# Nanobody swaps against an Archangiaceae CBS domain-containing protein

This site on a CBS domain-containing protein from Archangiaceae mixes greasy and polar chemistry. A helix presents methionines and leucines beside a glutamate, while nearby loops offer backbone groups and more acids. A binder has to cover the nonpolar surface without stranding polar groups away from water or a hydrogen-bond partner.

Target sequence: MTPDAVSAHPEMTLMAAAEMMRLLNVDTLPVVEDERVVGLVTDRGIVVRGLALGFDPRTTPIVRVMARHVPGCEPHEDAREVAERMRQLRVRRLIVMDAQERLLGSVSLGELQQGPRTAPPEDEEIFVHPRP

Starting nanobody (VHH): EVQLLESGGGEVQPGGSLRLSCAASGFTVSRAFVSWYRQAPGKQREWVSEILPSGLTSYAESVKGRFTISRDNAKNTLYLQMSSLRAEDTAVYYCAKRPIRITRSSRTHWGQGTLVTVKP

Backbone model:
Amino acid sequence: MTPDAVSAHPEMTLMAAAEMMRLLNVDTLPVVEDERVVGLVTDRGIVVRGLALGFDPRTTPIVRVMARHVPGCEPHEDAREVAERMRQLRVRRLIVMDAQERLLGSVSLGELQQGPRTAPPEDEEIFVHPRP
Amino acid sequence: EVQLLESGGGEVQPGGSLRLSCAASGFTVSRAFVSWYRQAPGKQREWVSEILPSGLTSYAESVKGRFTISRDNAKNTLYLQMSSLRAEDTAVYYCAKRPIRITRSSRTHWGQGTLVTVKP
């Protein structure tokens, strides 16, 4: 598990979220309010549920377009089960939450496939990937 | 070493104004995700505003139109101009730097806070 997931706030604008995605080189951001994960926002969601509906990205908050179903995993879940779920969803990273839905970090498919707890120990850029 | 030092808090009457400052060292404010949070007594810390490297700003609905986030790149300082203050704005205000690269060592850095009291 990588304990450094960056998040957005539901009242941030679509344009701010898109800039975060660009700067972090990610296509998805967890949305956190009061230390709880309350949604996911994706670049596709911004386009399809935001721009395509005529919403102004300079003023429209993320909460208008975010997905409220936040699939993820808990830190104790079986690694093989998590990896299979990620493959079915075609995501390379999954957010990790505790039972109170607090954002703990993320996990990559590579970290799960290389062995029970083997992960590259270096400063590697990490992408947060949502899933349906 | 990343350091953030807030100042400018104090007592003010309802409807009044204050400007908070956050002097930053160890990083460049214009190249980071820098934000303001606040924590009222007995409540969880809440997000107030953020400014991105491009200059894009976002605000919590409760402060939109009354607060303005800005920065002075020459002084490496983040500001929060607060106006039309209300009793519910009473809180300790914190500036924060969030990581721009996601790594195993990335973390949010917090200042020590500055108290704003809006007298009833």

All structures and outcomes come from comparing computed predictions, not from measurement. Numbering is sequential along each chain and follows no antibody scheme. Each trial alters the running best, initially the starting nanobody.

Trial 1. Carrying R101S+I102F+S105D, the binder is predicted to bind about as before, and the swaps are not kept. Binder position 101 gives up a salt bridge to target Glu125, and position 105 a faint contact with target Asp123. Binder Ile102 lies against target Val6, Leu24 and Ile126, sharing a backbone hydrogen bond with the last, whereas Phe102 rests on target Thr2. The contacts do not explain why these losses cost so little.

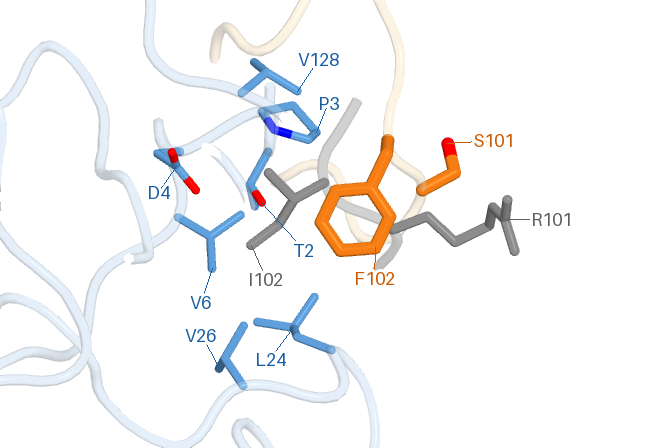
I102F and R101S with target Thr2, Val6 and Leu24, showing old side chains in gray, new ones in orange and target residues in blue. Here and below, any dashes link polar atoms that lie close in one sampled model; the description keeps to bonds found in a majority of the models.

Trial 2. P53S appears inconsequential for predicted binding, and proline stays. In CDR2, Ser53 only grazes target Leu23, which the proline ring sits against. Binder Ser54 gains packing on target Glu19 while binder Phe33 loses target Leu24, changes that may offset each other.

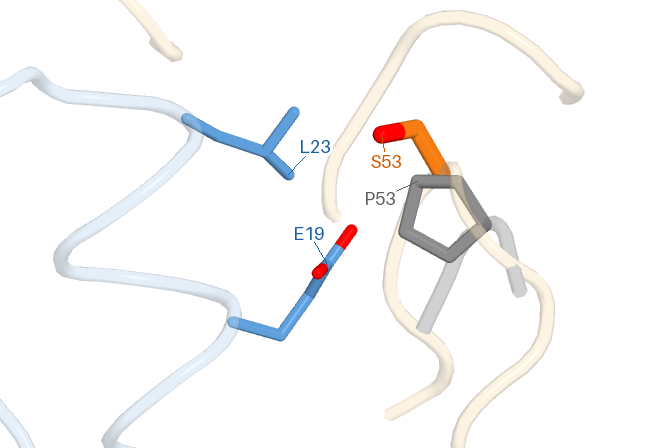
P53S with target Glu19 and Leu23.

Trial 3. Introduced into the binder, I100V leaves predicted affinity about the same and is not adopted. In CDR3, Ile100 leans on target Leu23, while the shorter valine just brushes target Leu24. A new contact between binder Phe33 and target Val6 may compensate.

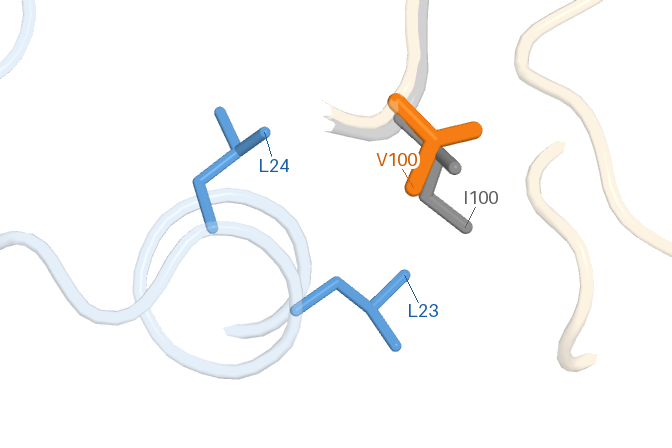
I100V with target Leu23 and Leu24.

Trial 4. The L56Y variant is predicted to be a far weaker binder than the running best. Leu56 in CDR2 nestles against Met15 and Glu19 on the target helix. The tyrosine variant cannot be placed reliably, so a poor fit for its larger, hydroxyl-bearing ring is only an inference.

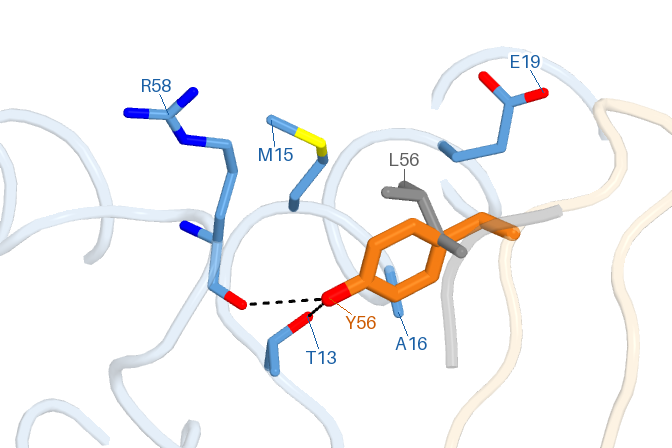
L56Y with target Met15, Ala16 and Glu19.

Trial 5. With F33N, modelled binding weakens. Phe33 in CDR1 covers target Met20, Leu23 and Leu24, and with asparagine the binder's placement becomes uncertain. A small polar amide is probably a poor cover for this hydrophobic patch.

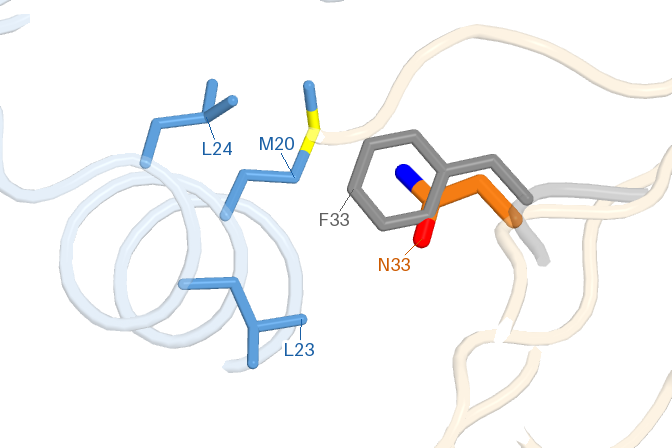
F33N with target Met20, Leu23 and Leu24.

Trial 6. Given L52F+P53S+S54T, the binder is expected to bind less readily. Beforehand, binder Leu52 meets target Ala16, Glu19 and Met20, Pro53 meets target Leu23, and Ser54 hydrogen-bonds to target Glu19. No dependable arrangement emerges for the variant. Since P53S alone is neutral, added bulk at 52 or 54 is a plausible cause, though neither swap is isolated.

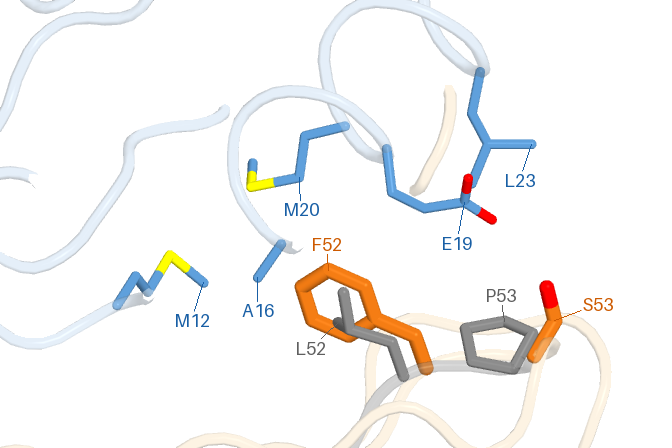
L52F and P53S with target Ala16, Glu19, Met20 and Leu23.

Trial 7. P53W+R104I+S105H appears detrimental to predicted binding. The binder shifts, although its Trp53 still reaches target Leu23. Binder Arg104 hydrogen-bonds to the backbone of target Pro120 and lies against Pro121, whereas Ile104 only skims target Asp4. Binder His105 finds no stable partner. Losing the arginine's bond may matter, but so may the bulky tryptophan.

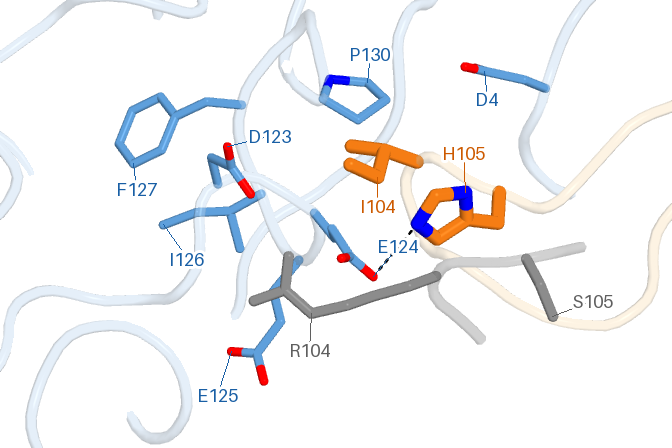
R104I and S105H with target Asp4 and Asp123, the old binder overlaid on the new pose.

Trial 8. Introduced into the binder, R98G severely compromises computed affinity. Arg98 in CDR3 donates a hydrogen bond to the backbone of target Ser7, and the glycine variant has no trustworthy placement. Glycine removes the donor and may also loosen the loop.

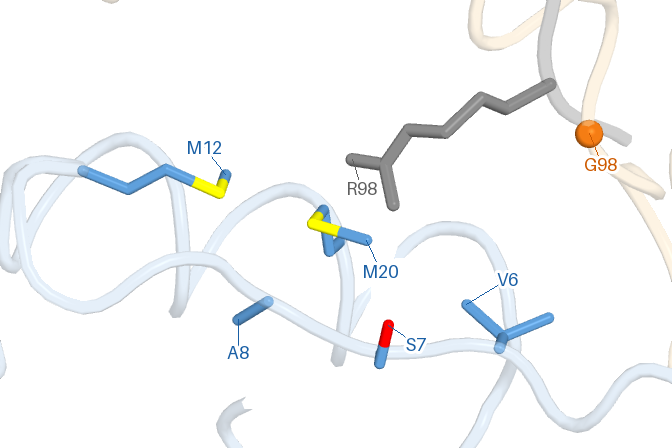
R98G with target Val6, Ser7 and Ala8.

Trial 9. The P53F+T103S+R104S variant is modelled as a weaker binder than the running best. It replaces three contacting binder residues: Pro53 on target Leu23, Thr103 on target Asp123, and Arg104 on target Pro120 and Pro121. Its own contacts are uncertain. Like trial 7, it pairs an aromatic at 53 with loss of Arg104, so the two effects cannot be separated.

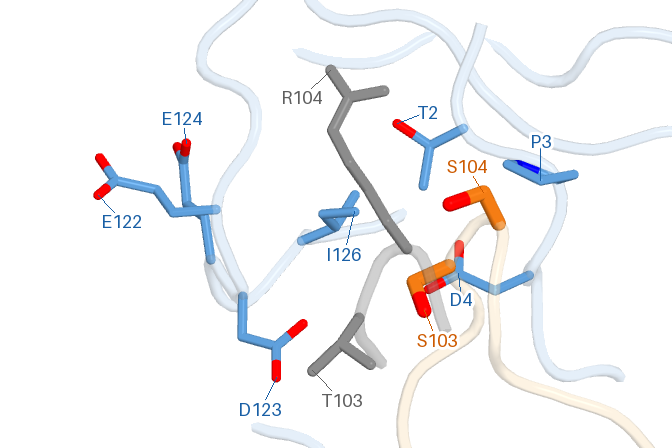
R104S and T103S with target Glu122, Asp123 and Glu124, the variant overlaid on the earlier design's pose.

Trial 10. With V29I, predicted binding holds steady, and the starting nanobody remains the running best. Neither side chain at this CDR1 position makes lasting contact with the target, consistent with an extra methylene mattering little.

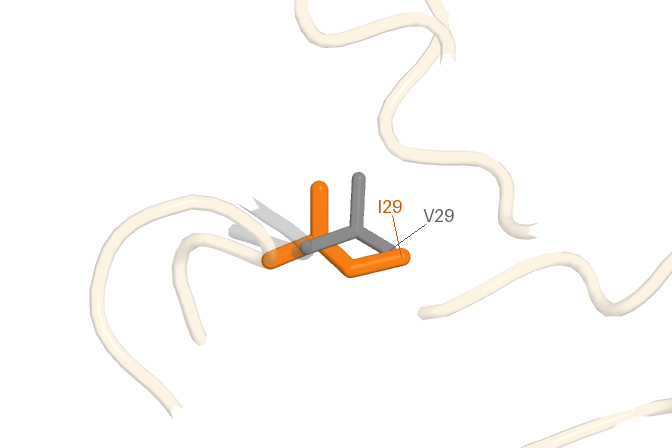
V29I, with no target residue near enough to draw.

Trial 11. Carrying I100T, the binder is predicted to bind more readily and becomes the running best. Isoleucine's packing on target Leu23 gives way to threonine's light touch on target Leu23 and Leu24, so the contacts do not explain the gain. Because the similarly sized valine is neutral, the hydroxyl may be what suits this loop position.

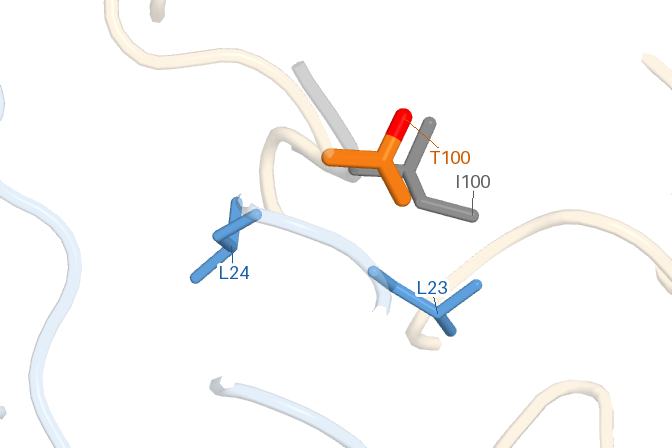
I100T with target Leu23 and Leu24.

Trial 12. I102F appears beneficial to predicted binding and is carried forward with I100T. In the running best, binder Ile102 only brushes target Val6, Leu24, Val26 and Glu122. The binder now shifts, seating Phe102 against target Val6, Val26, Pro30 and Ser106, while binder Pro99 moves from target Val6 to Ala5. The broad ring probably fills this largely nonpolar patch better. In trial 1 the same swap lands elsewhere, suggesting that its value depends on its neighbours.

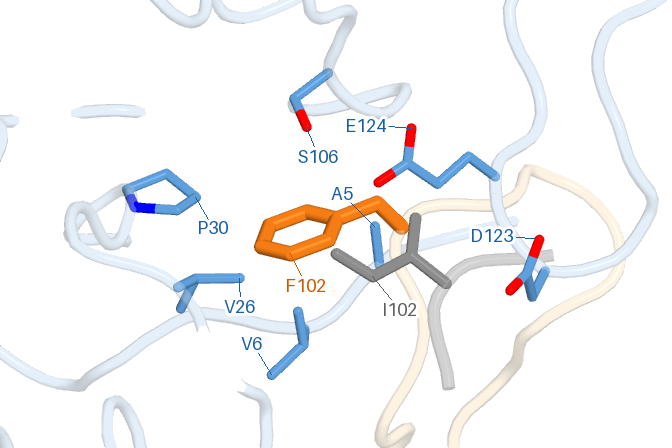
I102F with target Val6, Val26, Pro30 and Ser106, the old binder overlaid on the new pose.

Trial 13. Introduced into the binder, T100L lowers expected affinity and is dropped. Binder Thr100 lightly touches target Val6 and Leu24, while leucine grazes only Leu24. The binder moves, its Pro99 returning from target Ala5 to Val6 and its Phe102 losing target Ser106. The larger side chain seems to partly undo the loop's new seating.

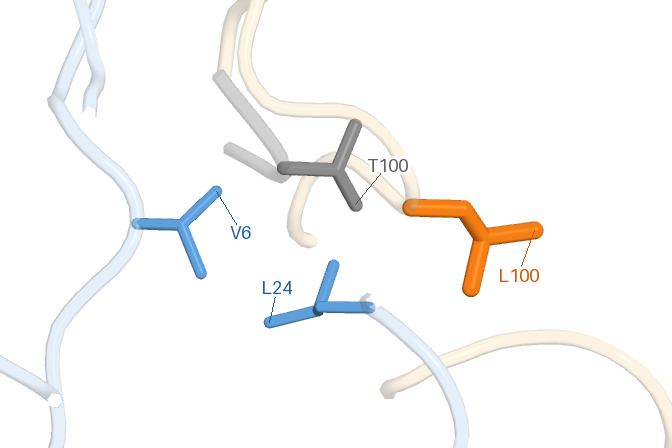
T100L with target Val6 and Leu24.

Trial 14. The E50G+T100F+T103R variant is predicted to bind far more weakly than the running best. Binder Phe100 covers target Met20, Leu23 and Leu24, but the binder shifts: its Phe33 trades target Leu24 for Met12, and its Arg98 loses the bond to the target Ser7 backbone. Gly50 in CDR2 drops a slight contact with target Met12, and binder Arg103 skims target Pro3 instead of Asp4, Ala5 and Leu104. The new ring may displace more valuable contacts, though no swap is isolated.

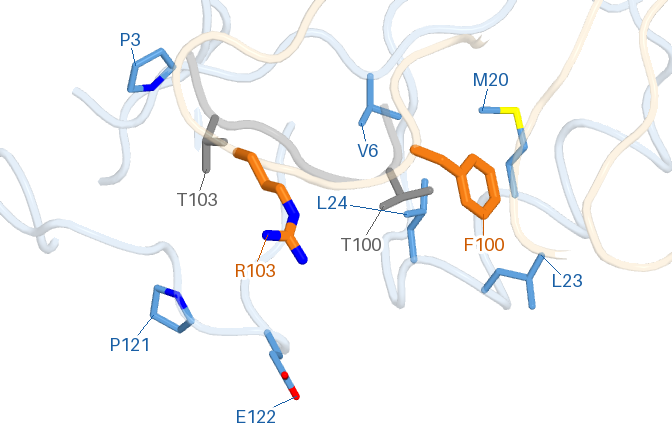
T100F and T103R with target Pro3, Met20, Leu23 and Leu24.

Trial 15. With V29F+R101S+T103S, modelled binding improves, and all three swaps are kept. Binder Ser101 retains the backbone hydrogen bond that Arg101 makes to target Val6 in the running best, but sheds its packing on target Asp123. Binder Ser103 lightly touches target Asp4 and Glu122, and binder Phe29 has no consistent contact. These contacts do not account for the gain, which belongs to the swaps as a set.

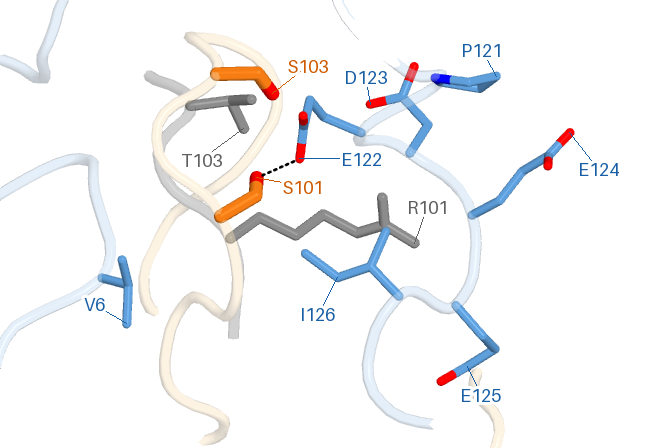
R101S and T103S with target Val6, Glu122 and Asp123.

The best design overall is V29F+I100T+R101S+I102F+T103S. It has a confidently modelled interface and is predicted to bind far better than the start.

Final sequence: EVQLLESGGGEVQPGGSLRLSCAASGFTFSRAFVSWYRQAPGKQREWVSEILPSGLTSYAESVKGRFTISRDNAKNTLYLQMSSLRAEDTAVYYCAKRPTSFSRSSRTHWGQGTLVTVKP

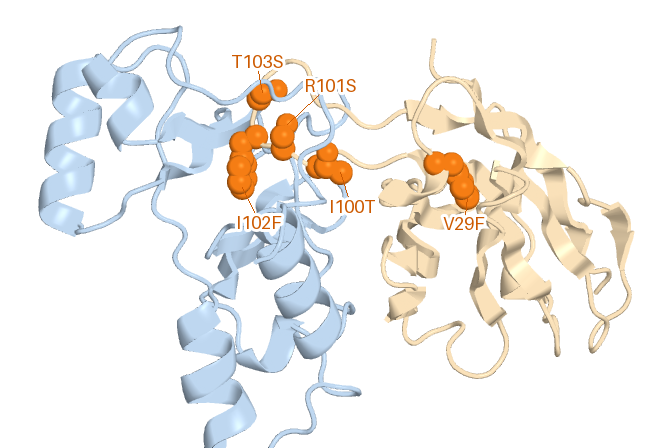
The final complex, with the target in pale blue, the binder in pale orange and side chains that differ from the start as orange spheres.

For this target, the predictions favor a binder that covers the helix with its nonpolar Phe33, Leu52, Pro53 and Leu56, flanked by framework Trp47 on target His9, Glu11 and Met12. Hydrogen bonds accompany that packing, from binder Ser54 to target Glu19, binder Arg98 to target Ser7, and the backbone at binder position 101 to target Val6. In CDR3 they favor a small polar threonine at 100 together with an aromatic at 102 that reaches target Val6, Val26 and Pro30. Binder Phe29, Ser101 and Ser103 are supported only as a group. The predictions disfavor asparagine at 33, tyrosine at 56, glycine at 98 and leucine at 100. Less certainly, since the evidence comes from combined swaps, they argue against removing binder Arg104, enlarging positions 52 to 54, or placing an aromatic at 100.